User: An arginine sits among leucines on a helical face of the target, a DUF4398 domain-containing protein from Nitrospira sp. What suits that surface?

Target sequence: MTEVRHVLESANLTIEAAKQGGAMSFAPDLLGLAENELLTGEKEFQVQQGKVFWGQDFSLALRLGNLAQLDAEKALSLTNGPVPSPSNLPPSQHQSLLPETHR

Starting minibinder: MFSKKEILELIIARARSIIRYARRSGSSELERHYAERLAEYAELMEEYEIDDSDAARYLQETLANFRRRLSA

The predicted pose of the binder on its target:
């Protein structure tokens, strides 16, 4: 049980780190996927917590938490990459609000 | 625990999202990551013994299409 709680908490912290690194601009879809995986894993965790001890199975929550962590790590790594970090630059250059606008 | 039906719905919804995300990503690095994730969701379906031939076909076709994009 504590293992799954640690994984879910780690995924949450990694998602927040990715947001602070600019993943909402560089990898919004991947960040959203990680958030959805974490939300689903937390929901499954709550369901299992409500069961009698010998009926609990945290494997799905753990699996989803692990996936959320991996996706958040990927999103974070894209913001820490050597290149396109407009967030490393002064925000006075706002012409790149959404990459999708120029196709 | 999610029922088998709920797990199936989760897997299909994630697969649809992953296809959409990969197509609009513009990044082969992200497309490769999404392919790995899609494969993990296909494994999840097998782990929970979800027996739905339509969903299995959808996932297999989705994986095939996704891998074809990766080879481009």
């Amino acid at each position: 049980m504590t293992e799954v709680r640690h994984v879910l908490e780690s995924a949450n912290l990694t998602i927040e780190a990715a947001k602070q690194g600019g993943a909402m601009s560089f990898a919004p879809d991947l960040l959203g996927l990680a958030e959805n995986e974490l939300l689903t894993g937390e929901k499954e965790f709550q369901v299992q917590q409500g069961k009698v001890f010998w009926g609990q199975d945290f494997s799905l929550a753990l699996r989803l938490g692990n996936l959320a962590q991996l996706d958040a790590e990927k999103a974070l790594s894209l913001t820490n990459g050597p290149v396109p970090s407009p967030s490393n630059l002064p925000p006075s250059q706002h012409q790149s609000l959404l990459p999708e606008t120029h196709r | 625990m999610f029922s088998k039906k709920e797990i199936l719905e989760l897997i299909i919804a994630r697969a649809r999202s992953i296809i959409r995300y990969a197509r609009r990503s513009g990044s082969s690095e992200l497309e490769r990551h999404y392919a790995e994730r899609l494969a993990e969701y296909a494994e999840l379906m097998e782990e929970y013994e979800i027996d739905d031939s339509d969903a299995a076909r959808y996932l297999q076709e989705t994986l095939a299409n996704f891998r074809r994009r990766l080879s481009a």

Model: Each trial tests binder substitutions against the baseline, the best design so far. All structures and outcomes here are computed, with the predicted interface being scored, and none is measured.

User: What does M1→S + L10→T + R37→H do? M1 grazes target V47 and K51, L10 packs against target T40 and L64, and R37 forms a salt bridge with target D71.

Model: Computed binding goes down sharply. No reliable pose emerges. Histidine is shorter than arginine and mostly neutral, so it may lose the bridge, though any substitution could contribute.

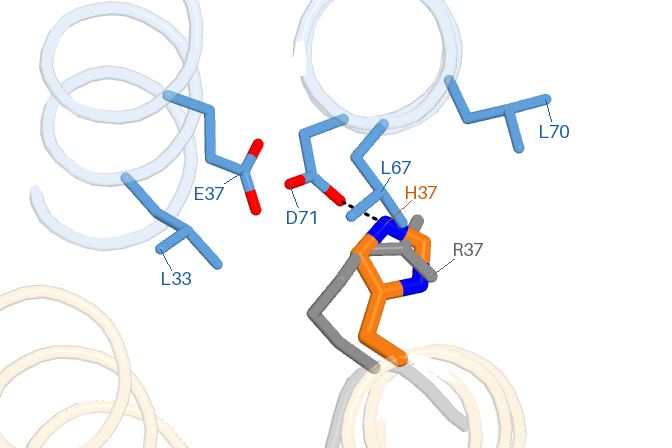
R37→H near target L67 and D71, with old side chain gray, new orange and target blue. These views use one predicted model apiece and draw its polar contacts as dashes; the text goes by what most predictions agree on, which may be fewer bonds.

User: And L10→N + Y21→H + E47→S? Y21 rests on target D29, and E47 pairs with target R63.

Model: This is a poorer predicted binder. N10 and S47 make no lasting contact, and H21 only brushes target D29. Lost packing and charge pairing probably add up.

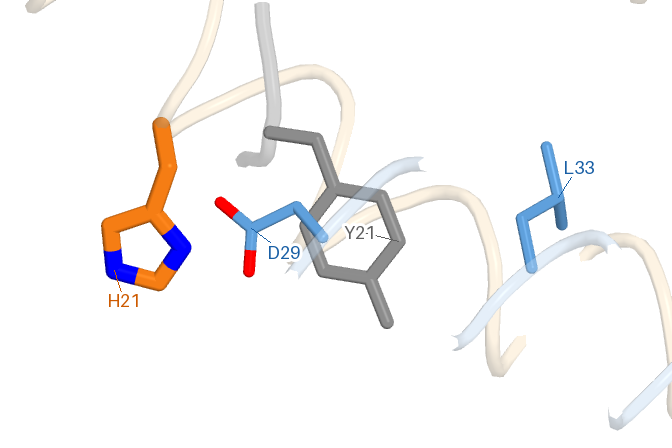
Y21→H beside target D29 and L33.

User: What about Y34→L + E40→K? Y34 packs on target L30 and L33, hydrogen-bonding to the former's backbone; E40 bridges to target R63.

Model: The calculation strongly disfavors it. The pose becomes uncertain, perhaps because lysine faces a like charge in target R63 and leucine fills less space than tyrosine.

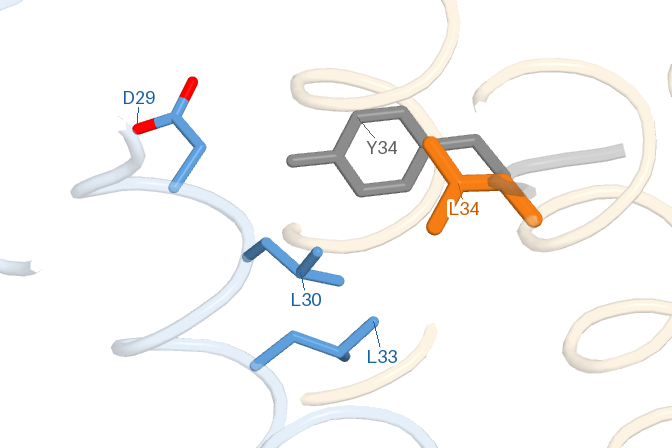
Y34→L near target L30 and L33.

User: How does A13→G + Y21→A + L44→I fare? A13 has no steady partner, and L44 leans on target R63.

Model: The score is about level, so the baseline stays. A21 still touches target D29 and I44 target R63, suggesting the ring at 21 is dispensable.

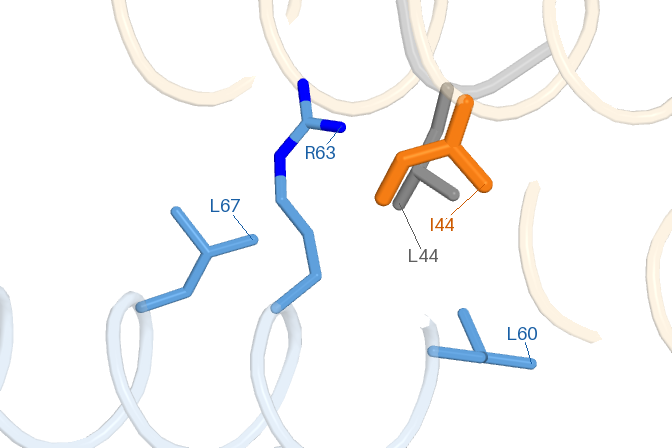
L44→I near target L60, R63 and L67.

User: And Y21→F + E40→P, at the contacts with target D29 and R63?

Model: It is far inferior by the score, with no dependable pose. Proline removes the charge and may disrupt the binder's second helix.

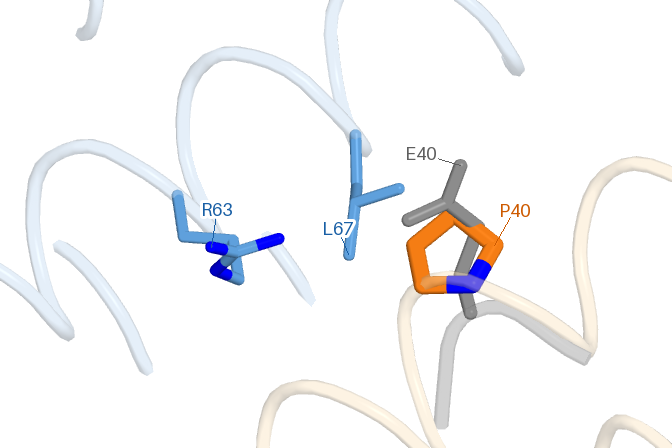
E40→P beside target R63 and L67.

User: What about F2→V + R14→N + S17→R? F2 packs against target K43 and L60, R14 hydrogen-bonds to target N36 and T40, and S17 has no steady partner.

Model: Computed binding goes up, making this the baseline. V2 packs on target K43 and E44, with a backbone hydrogen bond to E44. N14 hydrogen-bonds to target N36 and the L33 backbone, while R17 lies against target G32 and L33. Binder E6 also pairs with target K43. The first helix seems better seated, but the credit is shared.

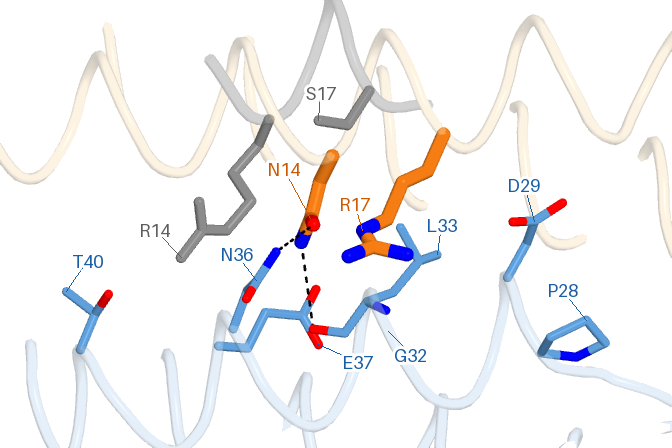
R14→N + S17→R near target G32, L33 and N36.

User: How about V2→L + L10→I + A56→E? V2 sits on target K43 and E44, L10 now spans target N36, E37 and T40, and A56 has no steady contact.

Model: The calculation disfavors it. L2 keeps valine's contacts, but I10 retains only target T40, and binder E6 loses its bridge. Isoleucine's shape may fit less well.

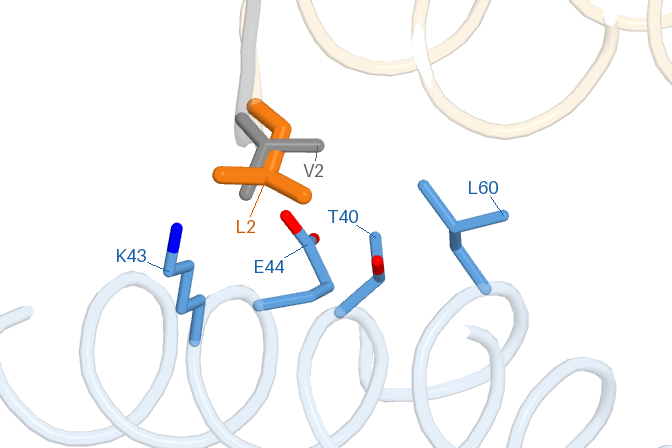
V2→L near target K43 and E44.

User: And V2→I + E6→M + L44→P? E6 pairs with target K43, and L44 touches target R63.

Model: The result is inferior by the score. I2 shifts toward target Q46 and V47, and M6 finds no partner. P44 touches target L60 and R63 but may strain its helix.

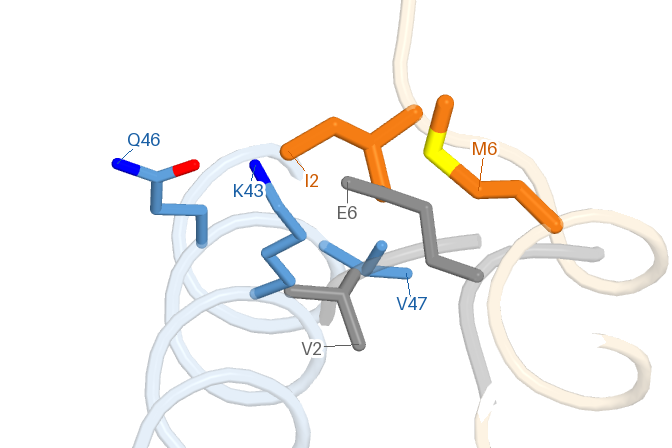
V2→I + E6→M near target K43, Q46 and V47, with the old binder overlaid on the new pose.

User: What does V2→Q + L10→I + E40→R do? E40 lies against target L67 while pairing with target R63.

Model: Computed binding goes down. Q2 disengages and I10 again keeps only target T40. R40 retains the packing without the bridge, and plausibly repels target R63.

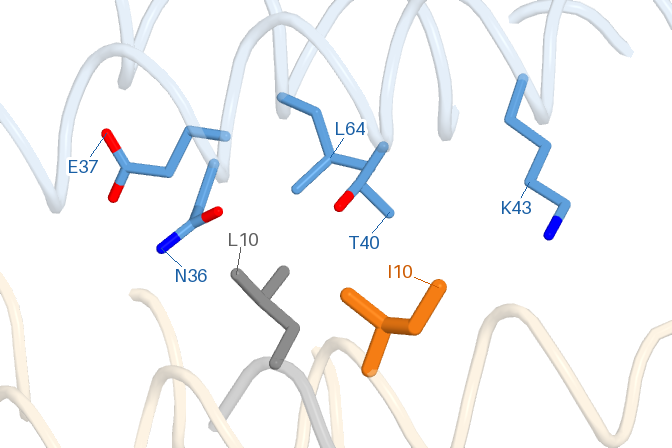
L10→I near target N36, E37 and T40.

User: What about E40→D + A42→I? E40 has those same partners, and A42 has none.

Model: This is a better predicted binder and becomes the baseline. D40 keeps both contacts and I42 adds none, while binder L44 and E47 loosen from target R63. The contacts do not explain the gain.

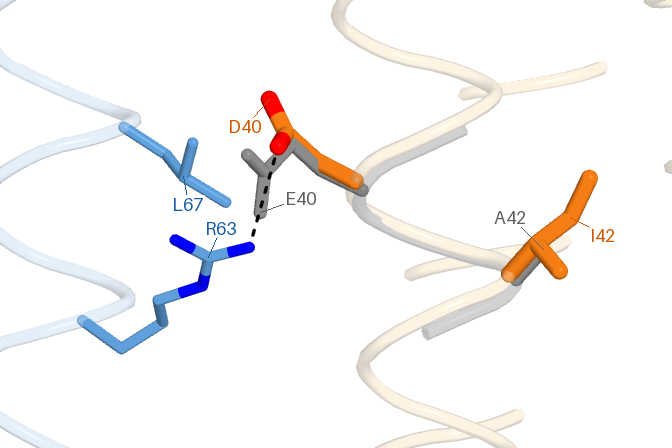
E40→D + A42→I with target R63 and L67.

User: And I7→L + L10→V + A13→G? I7 rests on target L60, L10 on target N36, E37 and T40, and A13 is free.

Model: Computed binding holds roughly steady, and the baseline stands. L7 reaches target L64 as well as L60, perhaps offsetting V10's loss of target E37.

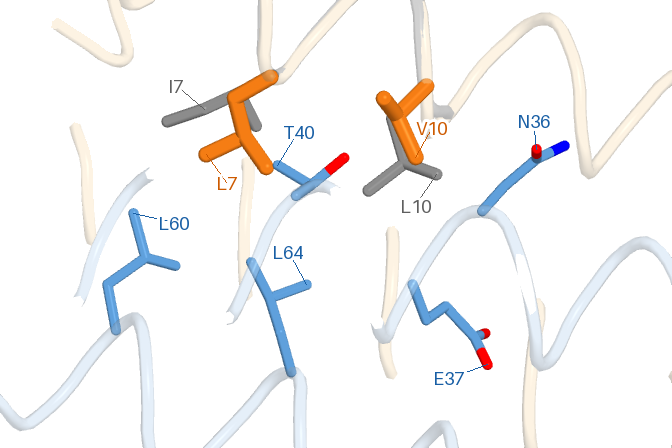
L10→V + I7→L near target N36, T40, L60 and L64.

User: How does V2→L + R17→Q + D40→E fare? V2 meets target K43 and E44, R17 target G32 and L33, and D40 target R63.

Model: It makes a poorer predicted binder. L2 loses target E44 and Q17 disengages, while E40 keeps the bridge. The first two may matter, although an earlier gain is also partly reversed.

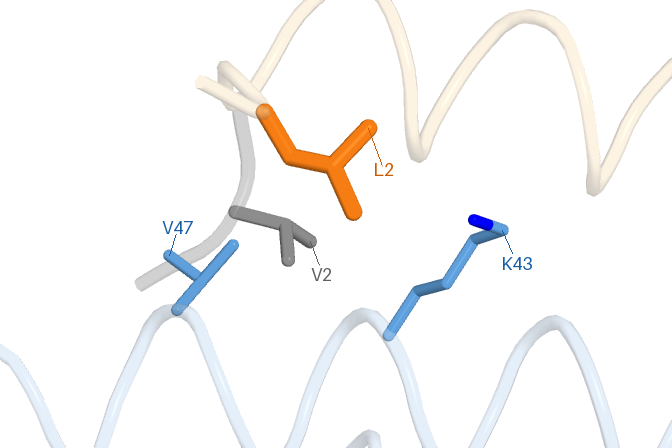
V2→L near target K43 and V47, with the old binder overlaid on the new pose.

User: What about R20→E + Y34→L + L44→F? R20 pairs with target D29, Y34 covers target L30 and L33, and L44 now only skims the target.

Model: By the score, it is inferior. F44 packs on target R63, L64 and L67, but E20 loses the bridge and L34 scarcely reaches the leucines. Those losses seem to outweigh the added packing.

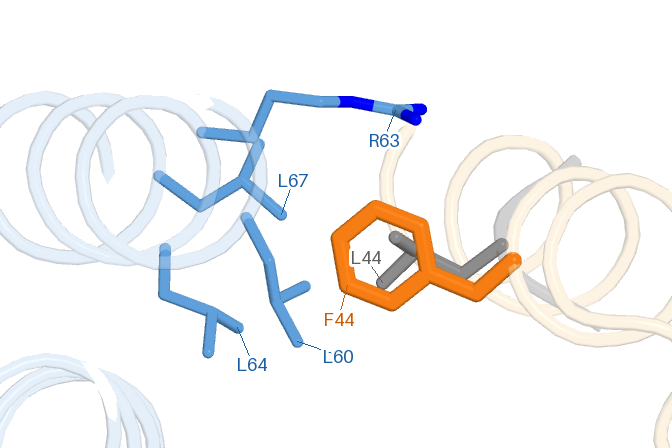
L44→F near target R63, L64 and L67.

User: And V2→A + I7→K + R17→E, whose old residues touch target E44, L60 and L33, respectively?

Model: Computed binding goes down steeply. A2 and E17 lose their contacts. K7 pairs with target E44 but approaches the like charge of target K51, so the new bridge may carry a cost.

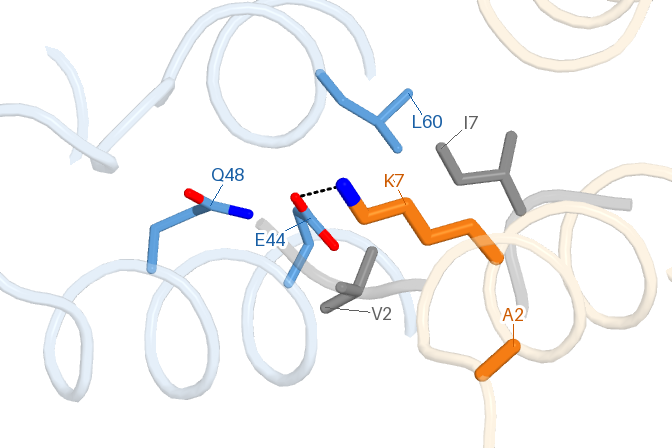
I7→K + V2→A near target E44, Q48 and L60, with the old binder overlaid on the new pose.

User: What does Y21→S + E29→D + L44→I do? Y21 touches target D29, E29 pairs with target K74, and L44 skims target R63 and nearby leucines.

Model: The calculation favors it, and it becomes the baseline. S21 and binder D29 keep their partners, I44 packs on target R63, and binder L10 regains target L64. A snugger fit is possible, but I44 appeared earlier in a level result, so it cannot take sole credit.

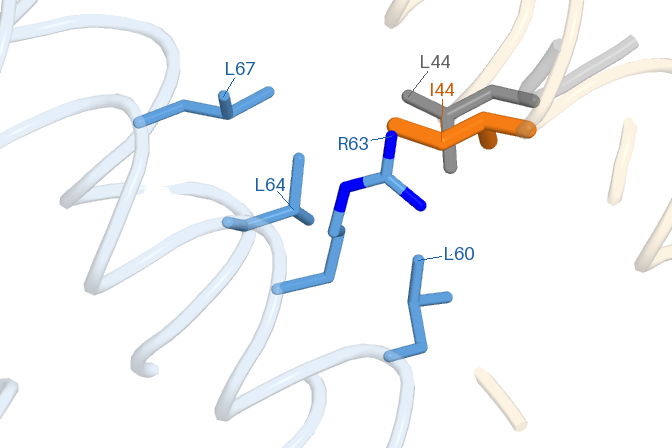
L44→I beside target L60, R63, L64 and L67.

User: How about M1→Q + L10→M + R20→E? M1 packs on target E44 and L60, L10 spans target N36, E37, T40 and L64, and R20 now has no steady partner.

Model: This is a much poorer predicted binder. Q1 detaches, E20 stays unpaired, and M10 moves toward target L39 and K43. Binder V2 loses target E44 too, suggesting the N-terminal end slips.

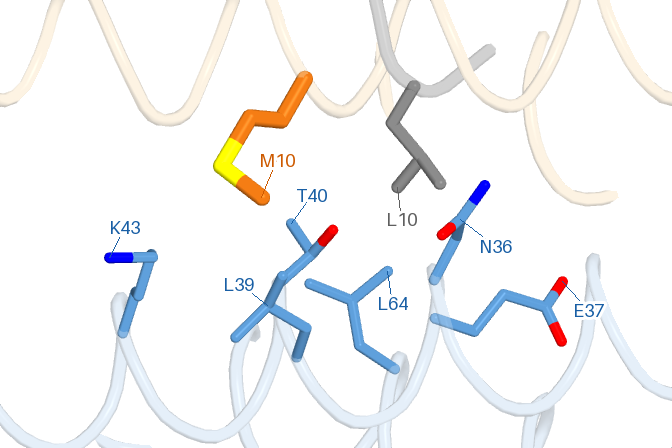
L10→M near target L39, T40, K43 and L64.

User: And R24→A + Y41→K + E43→D? R24 pairs with target D29, Y41 hydrogen-bonds to target E37 and packs on target L67, and E43 pairs with target R63.

Model: It is heavily disfavored by the calculation. D43 keeps its bridge and K41 forms one with target E37, but A24 disengages and the binder's N-terminus shifts. Lysine may be a poor replacement for a ring beside leucine.

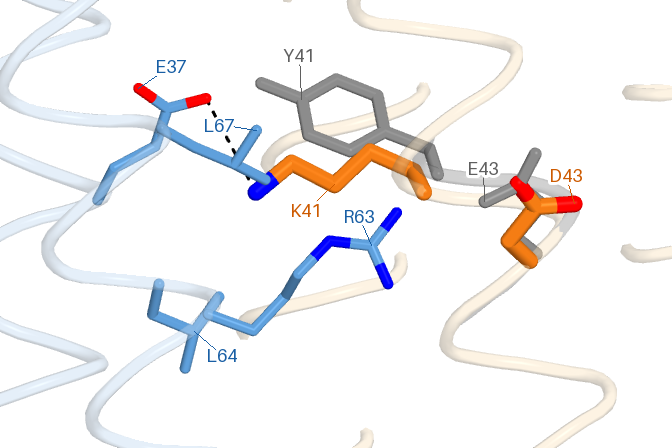
Y41→K + E43→D near target E37, R63 and L67.

User: What about Y34→F + R37→N + Y41→I? Y34 covers target L30 and L33, R37 bridges target E37 and D71, and Y41 hydrogen-bonds to target E37.

Model: Computed binding goes down by a wide margin. F34 and I41 keep their leucine packing, but N37 offers only a hydrogen bond to target D71. Neither 37 nor 41 now engages target E37, a likely cost.

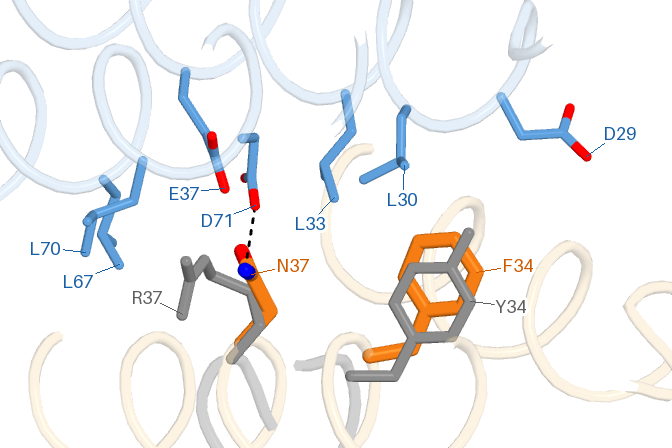
R37→N + Y34→F near target L30, L33, E37 and D71.

User: Which design comes out best, and what does this target want?

Model: The best carries F2→V + R14→N + S17→R + Y21→S + E29→D + E40→D + A42→I + L44→I. It is a far better predicted binder than the start, with a confidently modelled interface.

Final sequence: MVSKKEILELIIANARRIIRSARRSGSSDLERHYAERLADYIEIMEEYEIDDSDAARYLQETLANFRRRLSA

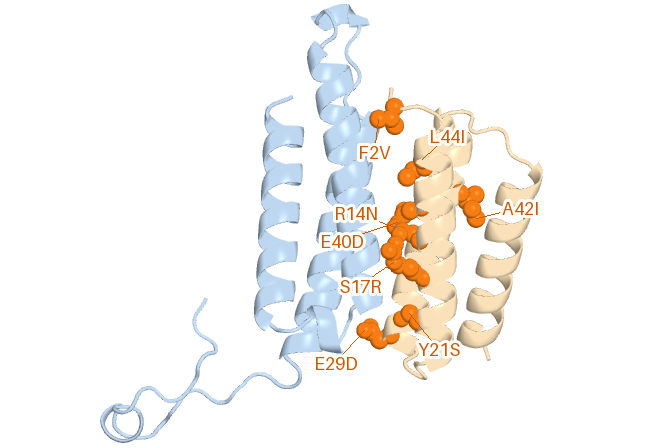
The final complex, with target pale blue, binder pale orange and changed side chains as orange spheres.

Model: Substitutions came in groups, so individual roles are inferences. The predictions favor nonpolar binder residues at 1, 2, 7 and 10 along the target's T40, E44, L60 and L64, with binder N14 and R17 by target L33 and an aromatic ring at 34 over target L30 and L33. Position 21 can be small.

They also favor complementary charges: binder R37, supported by Y41, facing target E37 and D71; acids at binder 6, 29 and 40 facing target K43, K74 and R63; and binder R24 facing target D29. They argue against positive charge at 40, proline in the second helix, shortening R37, and polar replacements at the nonpolar contacts.